The surface this nanobody covers is mostly helical. Along one helix, a shallow patch of glycine, leucine and alanine lies among charged side chains, and a second helix adds a neighboring ledge. The target is a DUF2795 domain-containing protein from Actinoplanes.

Target sequence: MNFGDMSFHGGIQNFGGQNTNTQNNYAAPGDQVRGLLTAIRDEHPDPSYADREIAAIRGEIADGTPEARGHVQSRLRQLAASAGSTRTVVEAAAAIGAIVAGHWPL

Starting nanobody: QVKLEESGGGLVQAGGSLRLSCAASGSTSSILFTGWFRQAPGKEREFVADITSRRGSTYYADSVKGRFTIYRDNYKNTVYLQMNSLKPEDTAVYYCNAMARRPFDLYWGQGTQVTVSS

Residues are numbered sequentially along each chain, not by an antibody scheme. Every structure and binding change here is computed rather than measured. Each mutant is built on the best design so far, the incumbent, and compared with it. Substitutions are always in the binder.

We begin with L32E/R55N/D105H/Y107L. Binder Leu32, in CDR1, rests against target Ala39 and Thr88, while Arg55, in CDR2, hydrogen-bonds to the target backbone at Arg41, Asp42 and His44. In CDR3, Asp105 and Tyr107 make little or no contact. Summed up briefly, the prediction is much worse. No reliable bound arrangement emerges. Losing the arginine's hydrogen bonds is one plausible cause, but four simultaneous changes cannot be separated.

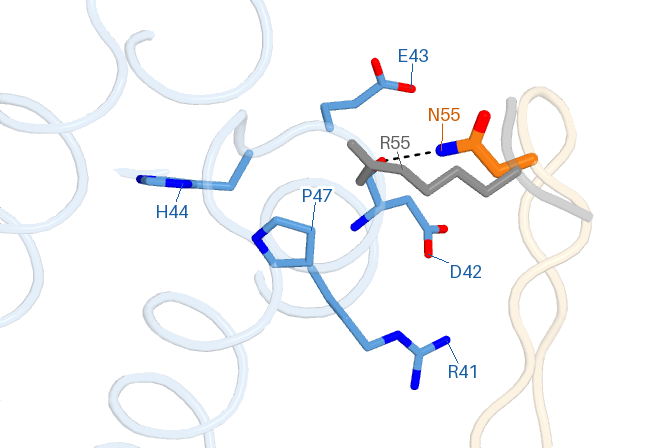
R55N, with the old side chain in gray, the new one in orange, and target Arg41, Asp42, His44 and Pro47 in blue. The close-ups each come from a single predicted structure, whose polar contacts are dashed; the text goes by what most predictions agree on, which may be fewer bonds.

G56R/Y59W/M99A/L106H spans two loops. In CDR2, Gly56 grazes target Asp42 and Tyr59 hydrogen-bonds to target Arg41. In CDR3, Met99 covers target Gly35 and Leu36, and Leu106 meets target Asn25, Ala27 and Gln32. Predicted affinity falls sharply relative to the incumbent. The model cannot place this mutant with confidence, so there are no new contacts to explain the loss.

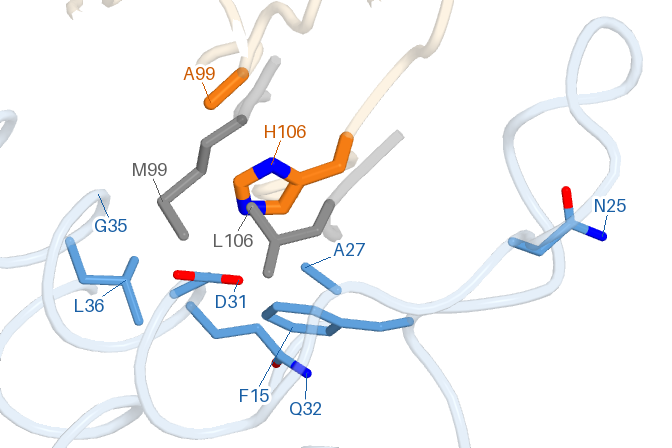
L106H and M99A with target Asn25, Ala27, Gln32, Gly35 and Leu36.

S57L replaces a CDR2 serine that only brushes target Asp42. The computed effect on binding is neutral, and the incumbent stays. The leucine leans on target Arg41 and the binder shifts, its Arg54 trading a hydrogen bond to the backbone of target Glu43 for one to that of Asp42. An added contact need not bring a net gain.

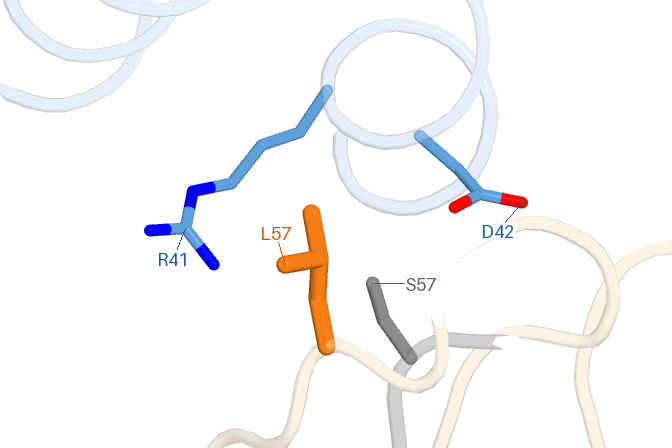
S57L beside target Arg41 and Asp42.

L32I/T52K/S53N/R101G alters all three CDRs. Binder Leu32 touches target Ala39 and Thr88, binder Thr52 hydrogen-bonds to target Asp42 with its neighbor Ser53 close by, and binder Arg101 forms a salt bridge with target Glu43. In short, predicted binding is far worse. No dependable complex forms. Lysine might seem a natural partner for aspartate, but it may be too long for the threonine's place, and the salt bridge is removed too.

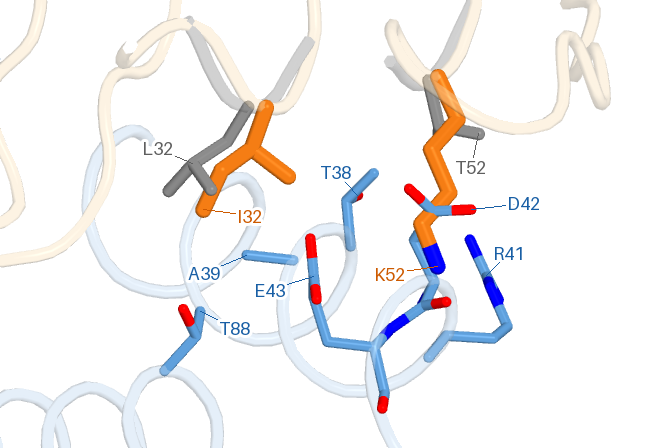
L32I and T52K, laid onto the earlier design's pose, near target Thr38, Ala39, Asp42 and Thr88.

M99L changes the CDR3 methionine lying over target Gly35 and Leu36. Modelled affinity increases, and this mutant becomes the incumbent. The binder shifts, bringing Leu99 against target Phe15 and framework residues Phe37 and Trp108 against target Ala27 and Tyr26, while some CDR1 and CDR2 contacts lapse. A branched, less flexible hydrophobic side chain may seat better here, though the gain could also come from the wider rearrangement.

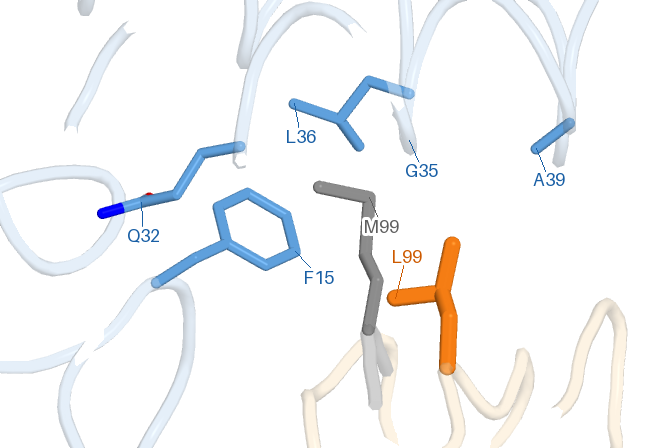
M99L with target Phe15, Gly35 and Leu36.

T52K/S53L/R54Q/F104L changes three CDR2 residues around target Asp42, along with CDR3's Phe104, which nestles among target Phe8, Leu36, Glu91 and Ala92. The predicted effect is strongly unfavorable. The binder finds no convincing position. A disturbed grip on the aspartate, a smaller hydrophobic side chain at 104, or both could be responsible.

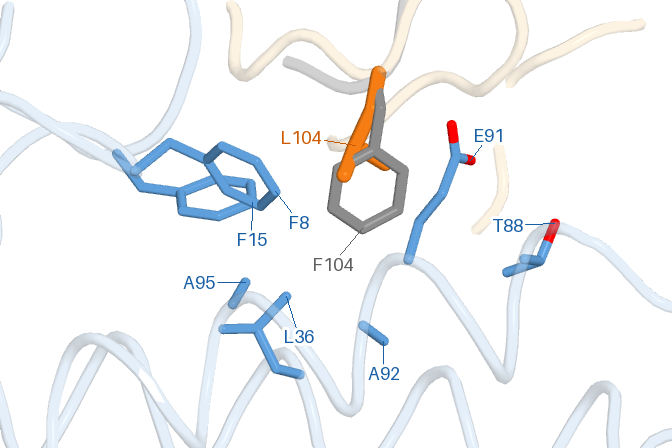
F104L, laid onto the earlier design's pose, among target Phe8, Leu36, Glu91 and Ala92.

D50Y/F104M/L106D/Y107F revisits Phe104. It also replaces CDR2's Asp50, salt-bridged to target Arg34, binder Leu106, now against target Phe15, and binder Tyr107, which has no steady partner. The model's verdict, put simply, is much worse. It offers no trustworthy complex, but removing an aromatic ring and putting a charge at a nonpolar contact could both be costly.

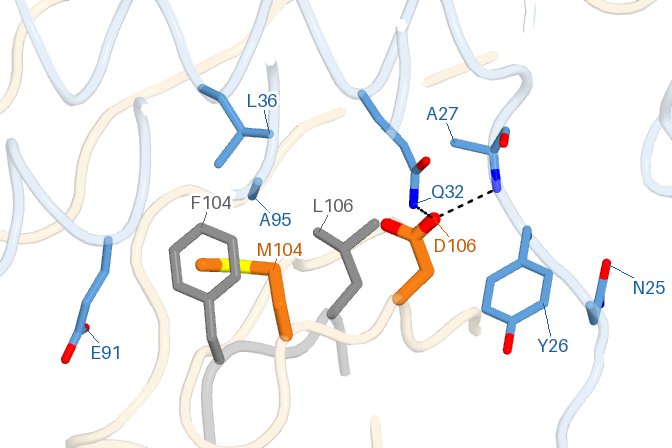
F104M and L106D with target Ala27, Gln32, Leu36 and Glu91.

L106N changes only the CDR3 leucine that touches target Phe15. Against the incumbent, expected affinity decreases. The asparagine finds no stable contact, and the shifted binder loses its framework contacts with target Tyr26 and Ala27, although its Arg54 gains a salt bridge to target Glu43. In this background, the lost packing probably outweighs what is gained.

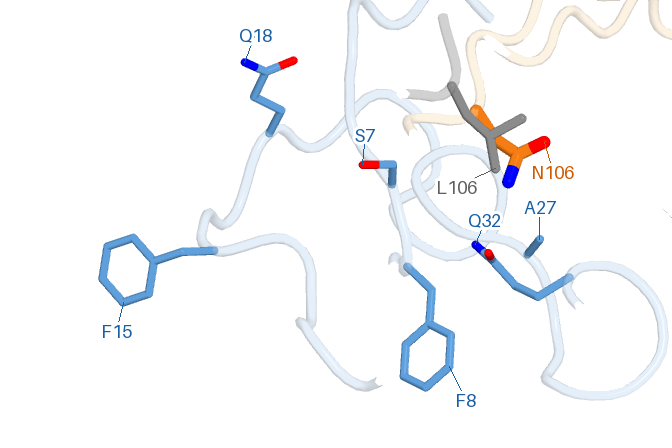
L106N with target Phe15, Ala27 and Gln32.

R55I replaces the CDR2 arginine that hydrogen-bonds with target Asp42 and lies against target Pro47, close to the like charge of target Arg41. The computed effect is highly unfavorable. No bound arrangement is reliable. Isoleucine removes the possible repulsion, but it lacks arginine's reach and side-chain hydrogen-bond donors, which seem to matter more.

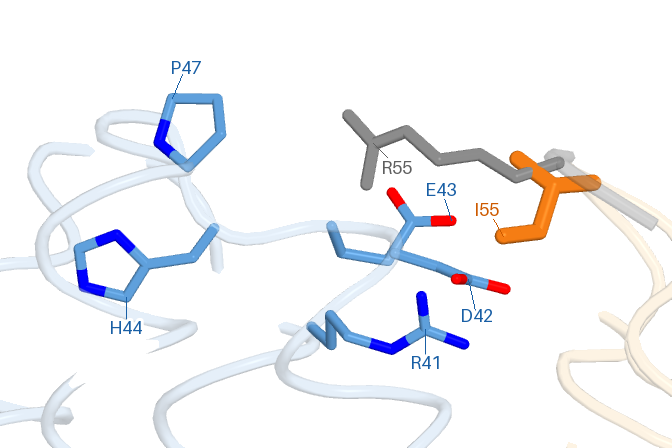
R55I near target Arg41, Asp42 and Pro47.

R54K changes the adjacent CDR2 arginine, which hydrogen-bonds to target Asp42 through its own backbone. In a word, the prediction is neutral, so Arg54 stays. Lysine keeps that bond and adds some packing against the aspartate. A main-chain contact can plausibly survive such a conservative exchange.

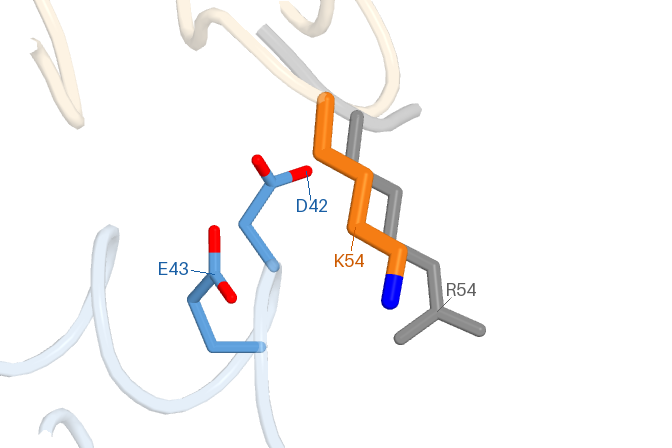
R54K beside target Asp42 and Glu43.

T52S removes one methyl group from the CDR2 threonine that both presses against and hydrogen-bonds to target Asp42. Predicted affinity drops steeply. The model no longer settles on a complex. Since serine keeps the hydroxyl, the methyl probably matters, either by filling space or by holding the hydroxyl in position.

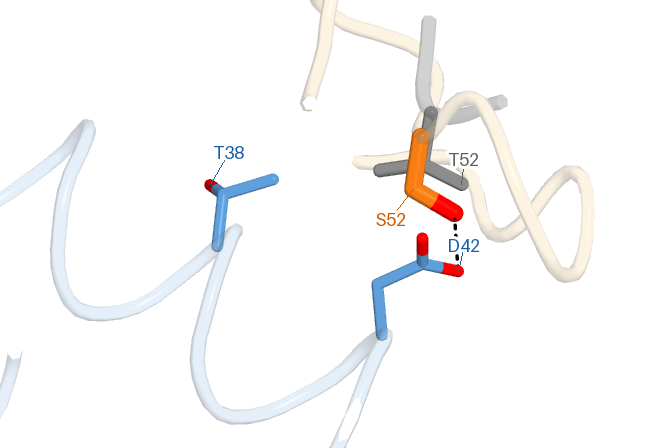
T52S beside target Thr38 and Asp42.

In F33V/S57Y/D105S/L106N, the outgoing Phe33 of CDR1 covers target Gly35 and Ala39, and binder Ser57 grazes target Asp42. Binder Leu106 lies against target Phe15, which Asp105 only skims. The predicted effect is favorable, and all four substitutions join M99L in the incumbent. Val33 meets target Thr38 and Ala39, Tyr57 lies across target Arg41 and Asp42, and Ser105 and Asn106 make only glancing contacts. The shift also brings binder Leu99 onto target Gly35. The new side chains may fit the helix better together, but none can take sole credit. Notice that L106N, unfavorable alone, is accommodated in this company.

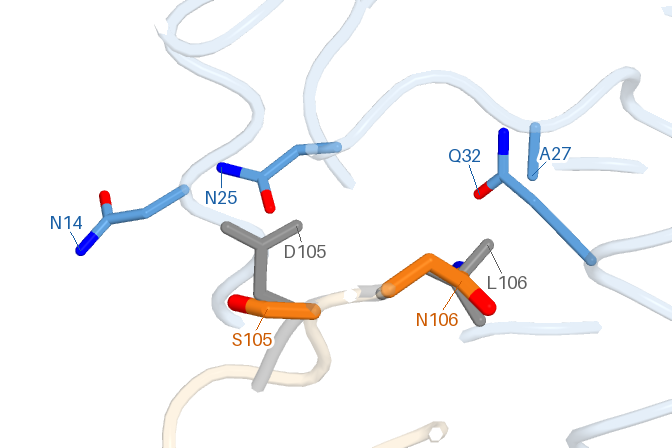
D105S and L106N, with the old binder laid onto the new pose, near target Asn14, Asn25, Ala27 and Gln32.

T52D/R55P/Y59G/Y107K replaces binder Thr52 and Arg55, both bonded to target Asp42. It also changes Tyr59, now against target Arg34, and Tyr107, at the fringe near target Asn24 and Asn25. Briefly put, the prediction is far worse. There is no credible complex to inspect. Setting one aspartate beside another invites repulsion, while proline and glycine may each disturb the CDR2 backbone.

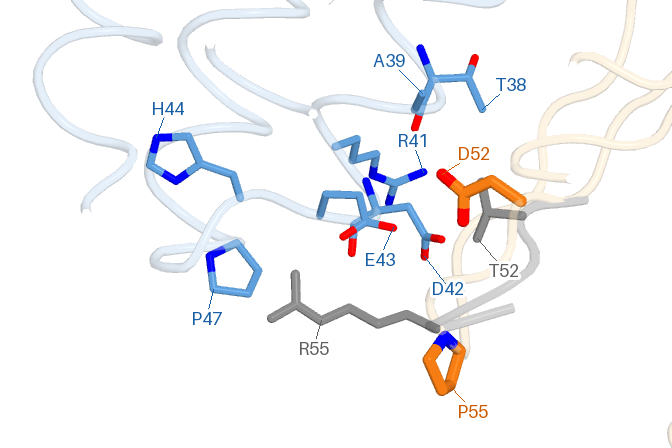
R55P and T52D, laid onto the earlier design's pose, near target Thr38, Asp42, His44 and Pro47.

R55P isolates one of those changes, at the arginine that bonds to the target backbone at Asp42 and His44 and touches target Pro47. Computed affinity falls far below the incumbent's. Again the binder cannot be placed reliably. Like isoleucine, proline cannot reach out to donate hydrogen bonds, which suggests that the carbonyls at this helix end need such a partner.

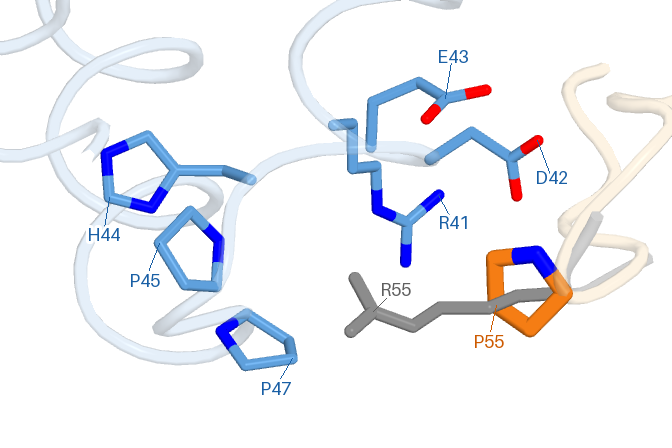
R55P, laid onto the earlier design's pose, with target Asp42, His44 and Pro47.

N106Y enlarges a CDR3 residue in light contact with target Asn24, Asn25, Ala27 and Gln32. The modelled effect is neutral, and Asn106 is retained. The tyrosine fits against target Ile12, Asn14, Ala27 and Gln32, and its main chain pairs with that of target Gln13 and Phe15. These extensive contacts do not explain the unchanged result, though ordering a glycine-rich stretch of the target might carry a cost.

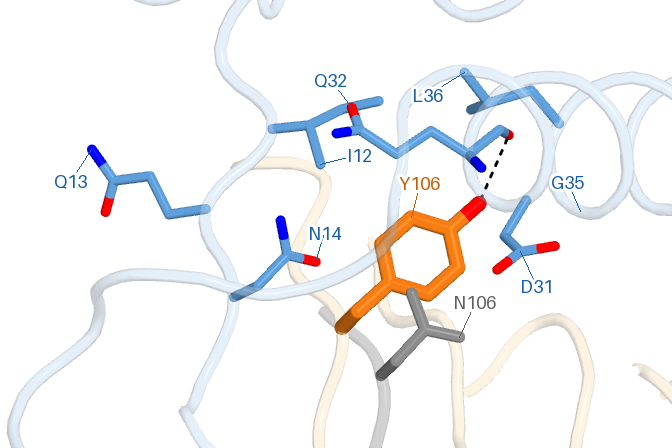
N106Y with target Ile12, Gln13, Asn14 and Gln32.

T52L/R55K/Y57K/R102D changes three CDR2 residues that all touch target Asp42, plus CDR3's Arg102, salt-bridged to target Glu91. In sum, expected binding is much worse. No well-defined complex results. Leucine lacks the threonine's hydroxyl and the new aspartate could repel the glutamate, so this mutant cannot tell us whether lysine alone would serve at 55.

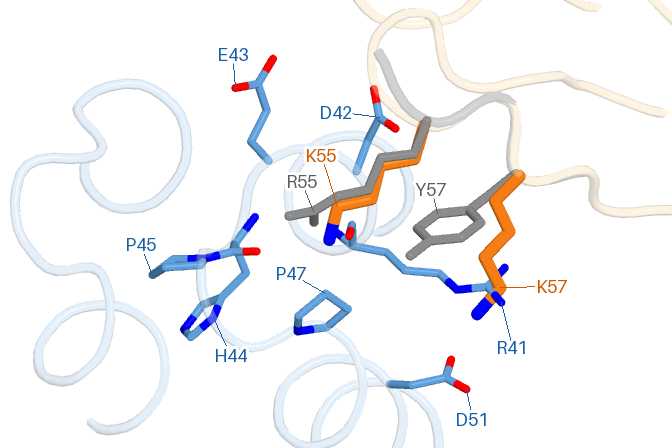
R55K and Y57K, laid onto the earlier design's pose, near target Arg41, Asp42, His44 and Pro47.

P103G replaces a CDR3 proline that has no steady contact with the target. Predicted affinity rises, and the substitution is carried forward. Glycine makes no steady contact either, but the binder resettles. Its Arg101 gains a hydrogen bond to target Thr88, its Asn106 and the backbone of its Phe104 bond to target Gln32, and its Arg102 no longer sits close to target Arg87. Releasing the proline's constraint probably lets the neighbors fit better.

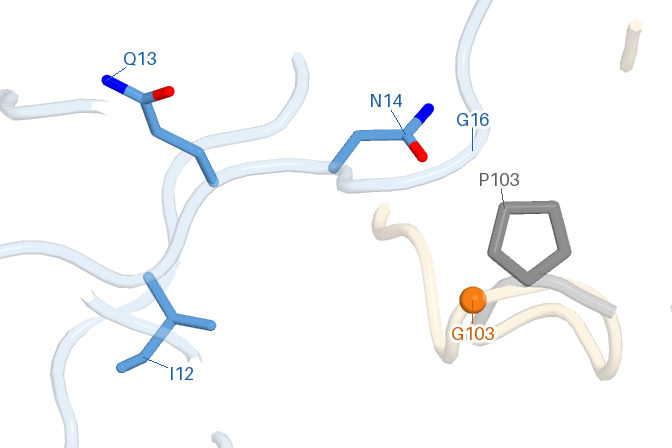
P103G with target Ile12, Gln13, Asn14 and Gly16.

V33A trims the CDR1 valine resting on target Thr38 and Ala39. The computed effect is neutral, leaving the incumbent in place. Alanine keeps no steady contact, which suggests that the valine's packing contributes little.

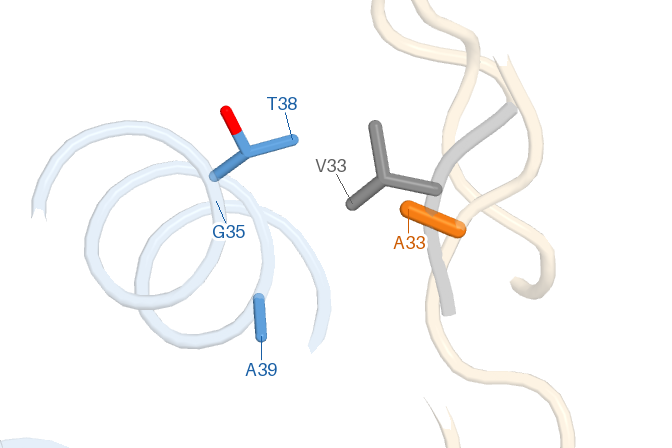
V33A with target Gly35, Thr38 and Ala39.

The best design overall carries F33V/S57Y/M99L/P103G/D105S/L106N. It is predicted to bind far better than the starting nanobody, and its interface is modelled with confidence.

Final nanobody: QVKLEESGGGLVQAGGSLRLSCAASGSTSSILVTGWFRQAPGKEREFVADITSRRGYTYYADSVKGRFTIYRDNYKNTVYLQMNSLKPEDTAVYYCNALARRGFSNYWGQGTQVTVSS

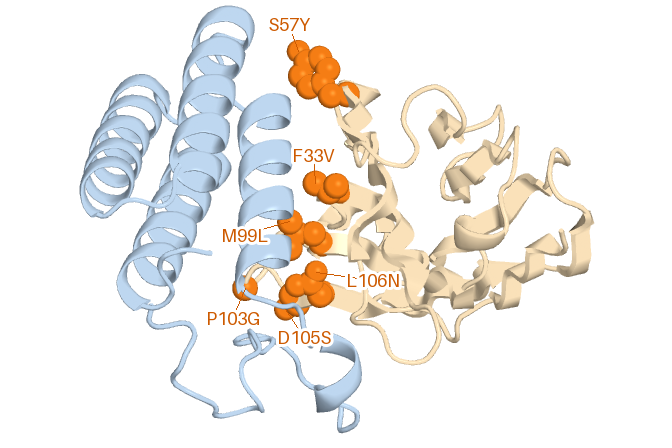
The whole final complex, with the target in pale blue, the binder in pale orange, and side chains that differ from the start as orange spheres.

Against this target, the predictions favor a precise CDR2 grip around target Asp42. That means threonine at binder position 52, offering both a hydroxyl and a methyl, and arginine at 55, reaching the backbone at the helix end. In CDR3 they favor leucine at 99, over target Gly35 and Leu36, and a flexible glycine at 103. The best design also keeps Phe104 between target Leu36 and the second helix, and lays Tyr57 across target Arg41 and Asp42, although neither side chain's contribution is tested alone.

There is more latitude at binder position 33, where valine and alanine fare alike, and at 54, which accepts lysine. Position 106 depends on its surroundings. The predictions argue against even trimming Thr52, against nonpolar replacements for Arg55, and against assuming that more contacts mean tighter binding.